# Swaps in a nanobody designed against an LXG domain-containing protein

The target is an LXG domain-containing protein.

Target sequence: MLLDDLSSTVKRLSQLDKKESAIQNAAKKAQNDSEFSLLTSDYYDCMQKLKYAHDELGYVLSNDSYDLLSDSLTKLEDTIDAGVVDEELLRVTKQQINKKLNQALSKEWREFHSKKTNSVVGKLETVGSLASDKDHINTIRDNINDSADWNALSNNINATTTKIMRFKSSIDEVDKIEEELNLNDEIKRFITLVTRGKAKITDLNDEIMAWIENENLADKFTIRFK

Starting nanobody, numbered sequentially rather than by an antibody scheme: QVQLVETGGGLVQAGGSLRLSCAASGRTDGILDMAWFRQAPGTEREFVALISYAGYTKYADSVKGRFVISRDNDKNMAYLQMNSLKSEDTAIYYCGASNRVLLRPWSDPSAYQYWGQGTQVTVSS

Here is the predicted structure of the unmutated complex.
């Protein structure tokens, strides 16, 4: 189940922090193999990005992607602990495993991102129609769009976690504003008619007028002749 | 309710820097927007800077390029880094918070539901 996979992923990431010191010491002892140190560091950064996405958004890898990542990291750790150079492991990891991981991680993130974005599309249209400042709503849209790209093996960790944080914050801002507008289906339909330039005076009723008054939104609306 | 507490004010020479902090506590789950305003004697409260929950920022023209607003959403903190301070920056600085700035004129104090007590910034020539 995905919840069990989530718990397993979190436990792996917690154990990684405890191993960091030991791995740094092993890398110092094996100073003529800086490629192992760089590759292992890339995997730690990958795990940190995944932990951040999990903690902020509930993002969980598929079992296949987690198994590939976990198995590869275990092999790298074992090689460092043994203090040996394994040229075949380096080649296979860099030329085969990293390619498969990068493809799978990018695909899985895009699918997750698309599902999260689709859940707020209608709310974003409604909130955007009522926004006082178009630059504000455009920043929200840009944060959402800019977070669709994710490269776990090469992207700067601070830049990636900033994108994830901005994505979460943007989704949350839209959700919270929409919740506080006290919208029902009739009010949403009215806003859609106004946005499309198709609302008529006969579309107003006592409920919609009360809503406009209660939310102090009268300045958002203009009446014109056909 | 939400309480806002400003810290970091003080006396500084012109050209110097200060960093203000605003800590929000209480029922902070409804706070989306945090802003800084300032008030000099004999004037009305003036907009300085805004940061939304999503990271949208806005600055008064008089502080653009010198002041940087930031926030930590997890800690419910907002910060104002004030550089290249001028004597005209002398004022009481207030932190304001709102859940509705997206729907309101952001430079109007009435858009903000919660206010701190203020912290004095004095810039000597």
């Amino acid at each position: 189940m995905l919840l069990d996979d989530l718990s397993s992923t979190v436990k792996r990431l917690s154990q990684l922090d405890k191993k960091e010191s030991a791995i740094q010491n092993a890398a110092k002892k094996a100073q003529n193999d800086s490629e192992f140190s760089l590759l292992t560091s890339d995997y730690y950064d990958c795990m940190q990005k995944l932990k951040y996405a999990h903690d902020e958004l509930g993002y969980v890898l598929s079992n296949d992607s987690y198994d590939l990542l976990s198995d590869s990291l275990t092999k790298l750790e074992d090689t460092i602990d043994a203090g040996v150079v394994d040229e075949e492991l380096l080649r296979v990891t860099k030329q085969q495993i990293n390619k498969k991981l990068n493809q799978a991680l990018s695909k899985e993130w895009r699918e997750f991102h698309s599902k999260k974005t689709n859940s707020v599309v209608g709310k974003l249209e409604t909130v955007g129609s009522l926004a006082s400042d178009k630059d504000h709503i455009n920043t929200i849209r840009d944060n959402i769009n800019d977070s669709a790209d994710w490269n776990a093996l090469s992207n700067n960790i601070n830049a990636t976690t900033t994108k994830i944080m901005r994505f979460k914050s943007s989704i949350d801002e839209v959700d919270k504003i929409e919740e506080e507008l006290n919208l029902n289906d009739e009010i949403k339909r009215f806003i859609t008619l106004v946005t499309r330039g198709k609302a008529k005076i006969t579309d107003l009723n006592d409920e919609i007028m009360a809503w406009i008054e209660n939310e102090n939104l009268a300045d958002k609306f203009t009446i014109r002749f056909k | 309710q939400v309480q806002l507490v400003e810290t970091g004010g003080g006396l500084v020479q012109a050209g110097g820097s200060l960093r203000l902090s605003c800590a929000a506590s209480g029922r902070t789950d409804g706070i989306l927007d945090m802003a800084w305003f300032r008030q000099a004697p004999g004037t009305e409260r003036e907009f300085v800077a805004l940061i939304s929950y999503a990271g949208y920022t806005k600055y008064a023209d008089s502080v653009k390029g010198r002041f940087v607003i930031s926030r930590d959403n997890d800690k419910n903190m907002a910060y104002l880094q004030m550089n290249s301070l001028k004597s005209e920056d002398t004022a009481i600085y207030y932190c304001g918070a709102s859940n509705r700035v997206l729907l309101r004129p952001w430079s109007d104090p009435s858009a903000y539901q919660y206010w701190g007590q203020g912290t004095q910034v004095t810039v000597s020539s």

All structures and binding changes described here are computed predictions, not measurements.

## 1. Val101Ala and Pro109Glu

With Val101Ala and Pro109Glu in the binder's CDR3 loop, the modelled interface improves. Neither position holds a lasting contact before or after, so the effect appears indirect and cannot be assigned to either swap. The binder shifts, bringing its Tyr53, Ala54 and Tyr56 against target Lys176, Glu173 and Asp133, respectively. This candidate becomes the parent sequence, the basis for further swaps.

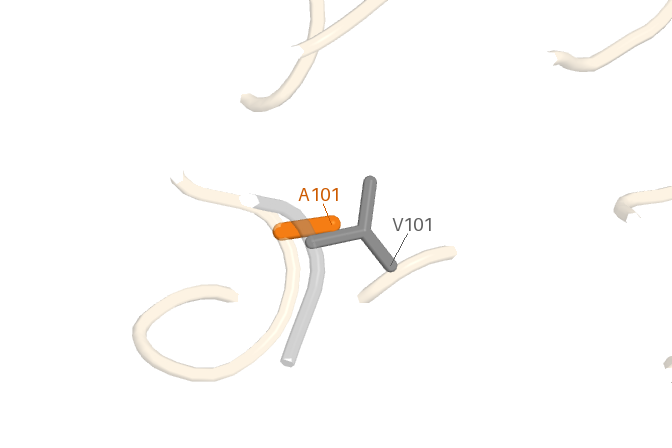
Val101Ala, with the old side chain gray and the new one orange; target residues, blue in close-ups, are too distant to appear here. Only one of the repeated predictions is pictured each time, with dashes for its possible hydrogen bonds; the text goes by what most predictions agree on, which may be fewer bonds.

## 2. Arg100Asn and Arg104Tyr

The CDR3 swaps Arg100Asn and Arg104Tyr are predicted to diminish binding sharply. In the parent sequence, Arg100 forms a salt bridge with target Glu215, while Arg104 only grazes target Ser132. Losing the charge pair is a plausible cause, but the candidate cannot be placed reliably on the target, so its contacts are unknown. Neither swap is kept.

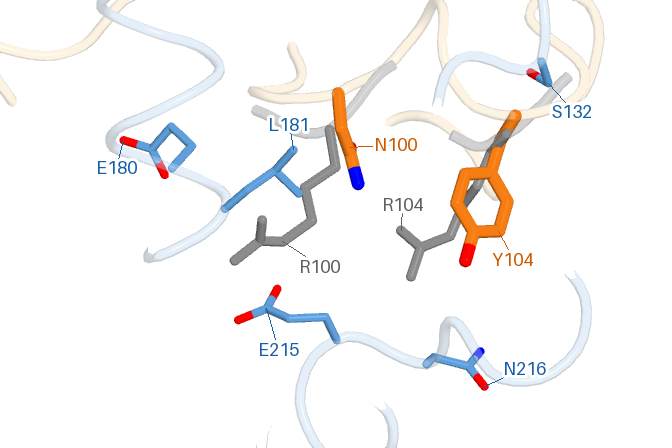
Arg100Asn and Arg104Tyr overlaid on the parent pose, with target Ser132, Glu180 and Glu215.

## 3. Tyr53Glu and Lys58Tyr

Combining Tyr53Glu and Lys58Tyr in CDR2 gives a candidate that is far inferior by the score. Binder Tyr53 normally lies against target Ser169, Asp172, Glu173 and Lys176, whereas Lys58 has no stable partner. No dependable pose emerges, perhaps because glutamate replaces a broad ring with a negative charge beside acidic target residues. The parent sequence stands.

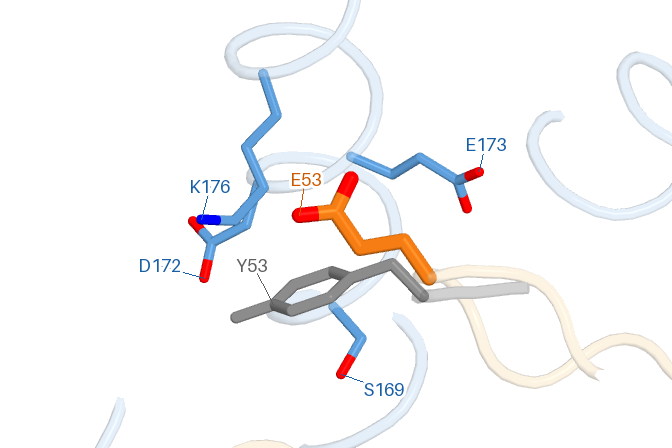
Tyr53Glu overlaid on the parent pose, beside target Ser169, Asp172, Glu173 and Lys176.

## 4. Gly30His, Asp33Arg and Tyr53His

The modelled interaction gets weaker with Gly30His and Asp33Arg in CDR1 and Tyr53His in CDR2. Binder position 30 remains without a steady contact. Arg33 removes an acid that sat near target Glu173 and hydrogen-bonds to target His136, and binder Leu103 gains contact with target Leu181.

Those changes look helpful, but His53 retains only target Ser169 and Glu173, adding a backbone hydrogen bond to the latter while losing Asp172 and Lys176. The smaller ring may cost more than the other changes return. All three swaps are dropped.

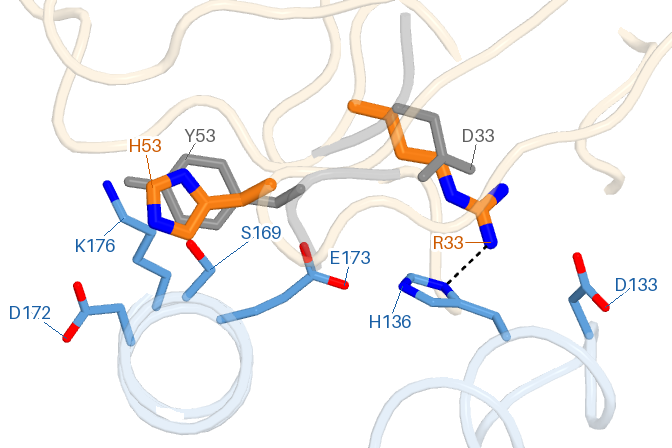
Tyr53His and Asp33Arg, with target His136, Ser169, Asp172, Glu173 and Lys176.

## 5. Lys58Tyr, Leu103Pro and Arg104Leu

A candidate carrying Lys58Tyr in CDR2 with Leu103Pro and Arg104Leu in CDR3 is predicted to bind much more weakly. Of the original residues, only Leu103 is substantially engaged, resting on target Leu130 and Leu217. Proline could shorten that hydrophobic reach and distort the loop, although the pose is too uncertain to confirm this. The parent sequence is retained.

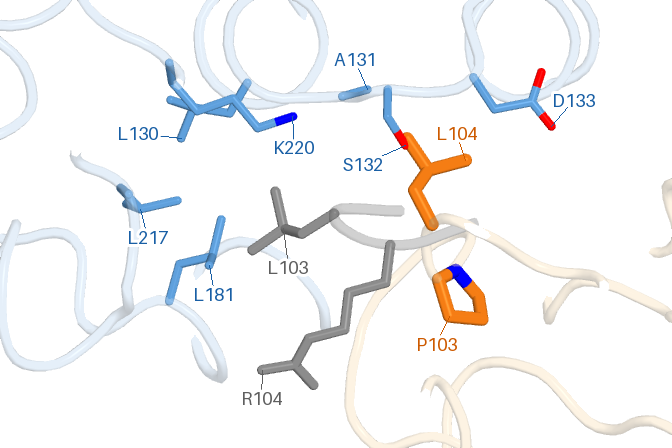
Leu103Pro and Arg104Leu overlaid on the parent pose, with target Leu130, Ser132, Leu181 and Leu217.

## 6. Tyr53Arg, Ala54Val and Arg100Thr

The modelled interface deteriorates severely under Tyr53Arg, Ala54Val and Arg100Thr, and the candidate is discarded. In the parent's CDR2, Ala54 sits against target Ser170 and Glu173, with backbone hydrogen bonds to Asn143 and Glu173. Branched valine may crowd this site. However, the binder also loses its Tyr53 ring and the charge on Arg100, and no trustworthy pose is available to separate the effects.

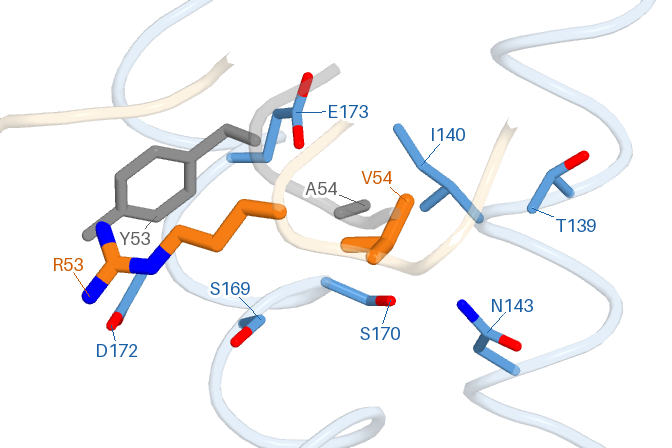
Ala54Val and Tyr53Arg, with target Asn143, Ser169, Ser170, Asp172 and Glu173.

## 7. Ile31Leu and Pro105Glu

Ile31Leu in CDR1 and Pro105Glu in CDR3 are together predicted to diminish binding. Leu31 reaches target Asp172 and Lys176, which Ile31 did not steadily touch, while position 105 stays unengaged. Binder Asn99 and Leu103 also pick up target Glu180 and Ile177, respectively.

In exchange, target Lys176 loses its backbone hydrogen bond with binder Asp29 and its packing with Leu32, and binder Ser52 loses its hydrogen bond to target Glu173. These losses seem to outweigh the gains, and the swaps are not adopted.

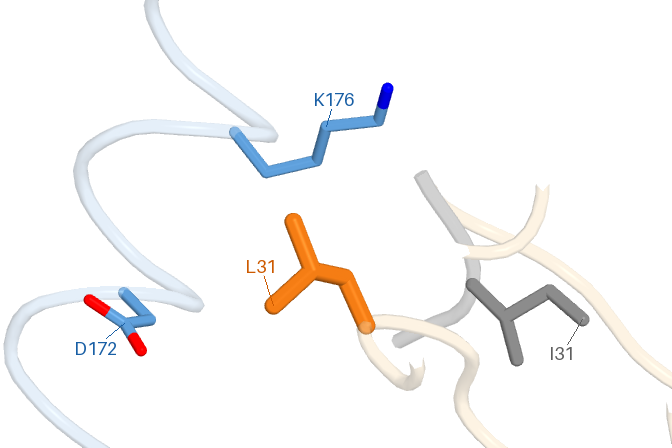
Ile31Leu near target Asp172 and Lys176, with the parent binder overlaid on the candidate's pose.

## 8. Ala54Gln and Arg100Phe

With Ala54Gln in CDR2 and Arg100Phe in CDR3, the modelled interaction gets much weaker. Glutamine may be too long for the space beside target Ser170 and Glu173, and phenylalanine cannot form a salt bridge with target Glu215. Either could explain why the candidate finds no convincing position. The parent sequence is unchanged.

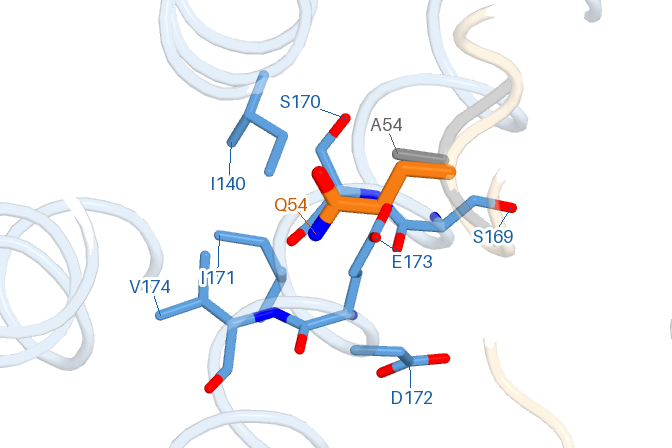
Ala54Gln overlaid on the parent pose, among target Ile140, Ser169, Ser170 and Glu173.

## 9. Leu32Ile and Leu103Phe

The candidate with Leu32Ile in CDR1 and Leu103Phe in CDR3 is predicted to bind more tightly. Ile32 keeps target Lys176 and Ile177 and adds Glu173. Phe103 gives up target Leu217 but spreads across Leu130, Ala131, Ile177 and Leu181, a hydrophobic patch that plausibly suits the ring.

Binder Asn99 also hydrogen-bonds to target Glu180, and binder Asp33 no longer sits close to the like charge of target Glu173. Both swaps enter the parent sequence, with their separate contributions unresolved.

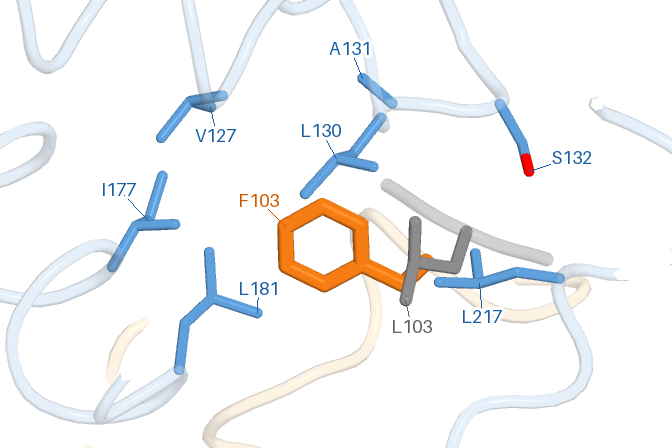
Leu103Phe, with target Leu130, Ala131, Ile177, Leu181 and Leu217.

## 10. Ile31Leu and Phe103Leu

Ile31Leu paired with the reversion Phe103Leu is far inferior by the score. Either residue at binder position 31 only brushes target Lys176. Leu103 gains a backbone hydrogen bond to target Ser132 but keeps only Leu181 from the patch that phenylalanine covered.

Binder Leu102 loses target Ile137, and binder Asp33 again approaches target Glu173. Reduced packing and renewed repulsion probably outweigh a new hydrogen bond from binder Trp106 to target Asp133. The candidate is set aside.

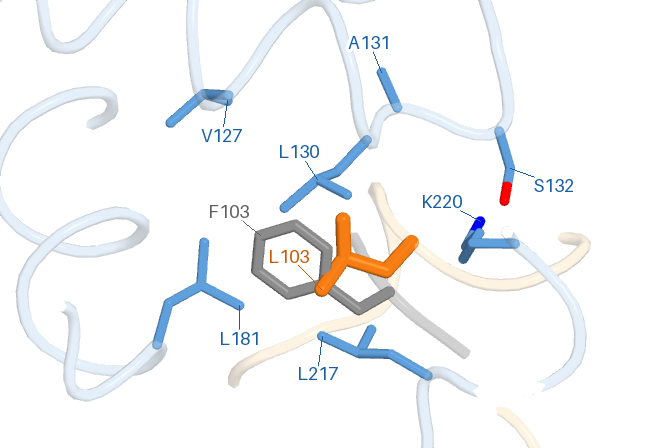
Phe103Leu, with target Leu130, Ala131, Ser132 and Leu181.

## 11. Ile31Leu and Pro105Glu

Applied to the current parent sequence, Ile31Leu and Pro105Glu leave predicted binding essentially unchanged. Neither new residue steadily touches the target. A salt bridge appears between binder Lys58 and target Asp133, possibly offsetting the contacts that binder Ser52 and Leu102 lose with target His136 and Ala131, respectively. The same pair is harmful in candidate 7, so its effect depends on the surrounding sequence. It is not carried forward.

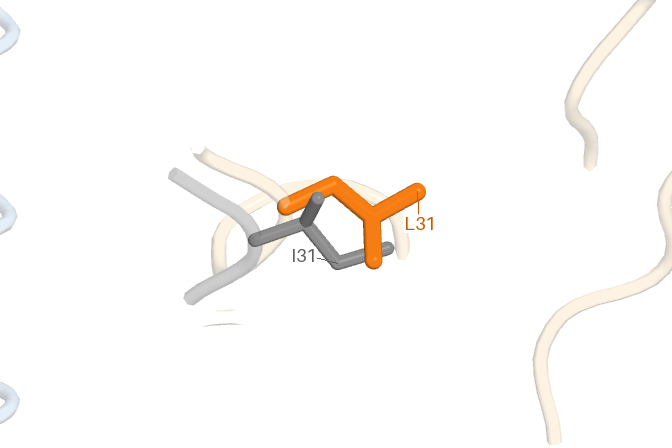
Ile31Leu, with no target residue near enough to show.

## 12. Tyr53Asn, Ala54Leu and Leu102Ile

Tyr53Asn, Ala54Leu and Leu102Ile make the modelled interface deteriorate greatly. In the parent's CDR3, Leu102 nestles against target Ala131, His136, Ile137 and Ile177, and its backbone hydrogen-bonds to that of Ser132. Isoleucine branches nearer the backbone and might disturb this fit, while the CDR2 swaps remove a ring and enlarge a closely packed residue. The pose is unreliable and the cause remains open. None of the swaps is retained.

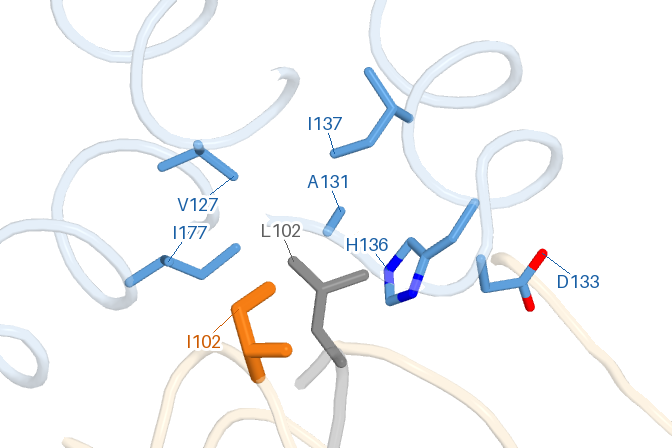
Leu102Ile overlaid on the parent pose, with target Ala131, His136, Ile137 and Ile177.

## 13. Ile31Glu and Ala54Val

After Ile31Glu in CDR1 and Ala54Val in CDR2, the nanobody is predicted to bind far more weakly. No credible pose results, even with binder Tyr53 and Arg100 intact. Since Ile31 only skims target Lys176, crowding by Val54 is a likely explanation, though an added acid near target Asp175 and Glu180 could contribute. The parent sequence stays in place.

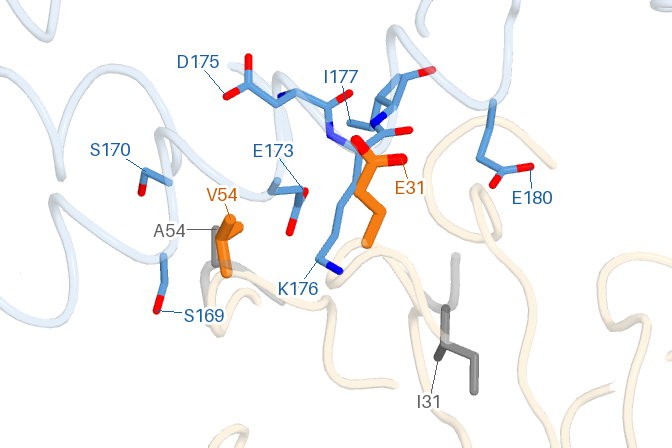
Ala54Val and Ile31Glu overlaid on the parent pose, with target Ser170, Glu173, Asp175, Lys176 and Glu180.

## 14. Ile31Leu, Asp33Ala and Phe103Leu

Together, Ile31Leu, Asp33Ala and Phe103Leu are predicted to boost binding, and the candidate becomes the parent sequence. Leu31 remains marginal, and Ala33 loses the aspartate's faint contact with target His136. Leu103 now lies against target Leu130, Leu181, Glu215 and Leu217, while binder Leu102 adds target Val127 and Leu130. Binder Ser52 and Asn73 lose their hydrogen bonds to target His136 and Ser169, respectively.

Only Asp33Ala distinguishes this sequence from candidate 10, so in this background it turns a large predicted loss into a gain. Removing the acid probably relieves repulsion from target Glu173 and lets CDR3 settle more fully.

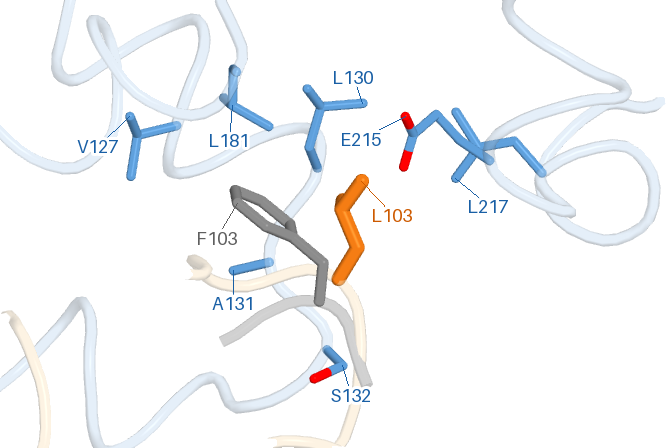
Phe103Leu, with target Val127, Leu130, Leu181, Glu215 and Leu217.

## 15. Ala54Ser and Tyr56Ser

The modelled interaction gets far weaker with the CDR2 swaps Ala54Ser and Tyr56Ser. Ser54 adds a hydrogen bond to target Glu173 but loses the backbone bond to Asn143. Tyr56 had hydrogen-bonded to target Asp133 and covered Asp133, Asp135, His136 and Thr139; serine offers only a hydrogen bond to His136 and contact with Thr139. Binder Leu102 also loses target Leu130. The new polar bonds apparently cannot replace what is lost, and neither swap is kept.

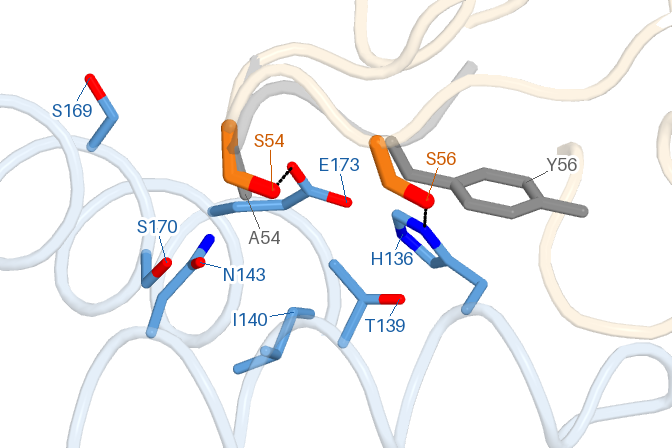
Ala54Ser and Tyr56Ser, with target His136, Thr139, Asn143, Ser170 and Glu173.

## The resulting design and what the predictions favor

Candidate 14 is the best overall and is far superior to the starting nanobody by the score. It carries Ile31Leu, Leu32Ile, Asp33Ala, Val101Ala and Pro109Glu, with position 103 back at leucine.

Final sequence: QVQLVETGGGLVQAGGSLRLSCAASGRTDGLIAMAWFRQAPGTEREFVALISYAGYTKYADSVKGRFVISRDNDKNMAYLQMNSLKSEDTAIYYCGASNRALLRPWSDESAYQYWGQGTQVTVSS

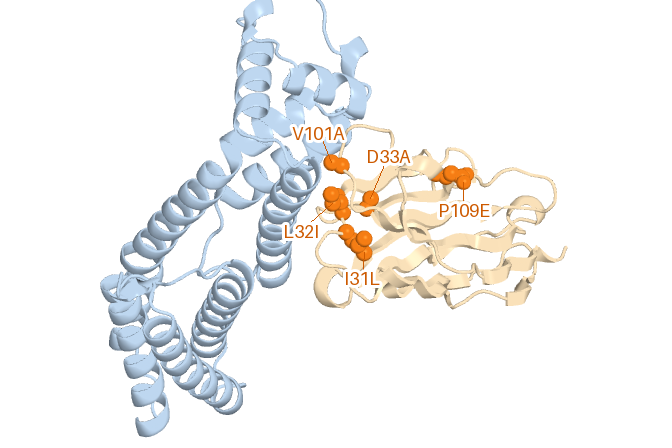
The final complex, with the target pale blue, the binder pale orange and side chains that differ from the start as orange spheres.

In CDR2, the predictions favor a small residue flanked by aromatic ones. Binder Tyr53 covers the target helix from Ser169 to Lys176, Ala54 makes backbone hydrogen bonds to target Asn143 and Glu173, and Tyr56 covers the target surface from Asp133 to Thr139. Binder Ser52 adds a hydrogen bond to target Glu173.

In CDR3, they favor hydrophobic side chains. Binder Leu102 and Leu103 share the patch formed by target Val127, Leu130, Ala131, Ile177, Leu181 and Leu217, and the Leu102 backbone pairs with target Ser132. Phenylalanine is also accommodated at 103. Arg100, which ends up against target Glu180, appears worth keeping.

In CDR1, the favored design has a backbone hydrogen bond from Asp29 to target Lys176, an aliphatic residue at 32 against target Ile177, and a small, neutral residue at 33.

The predictions argue against acidic side chains facing target Glu173, anything larger than alanine at binder position 54, replacing either CDR2 contact tyrosine, and proline at 103. Apart from Asp33Ala, these preferences are inferred from swaps made in combination.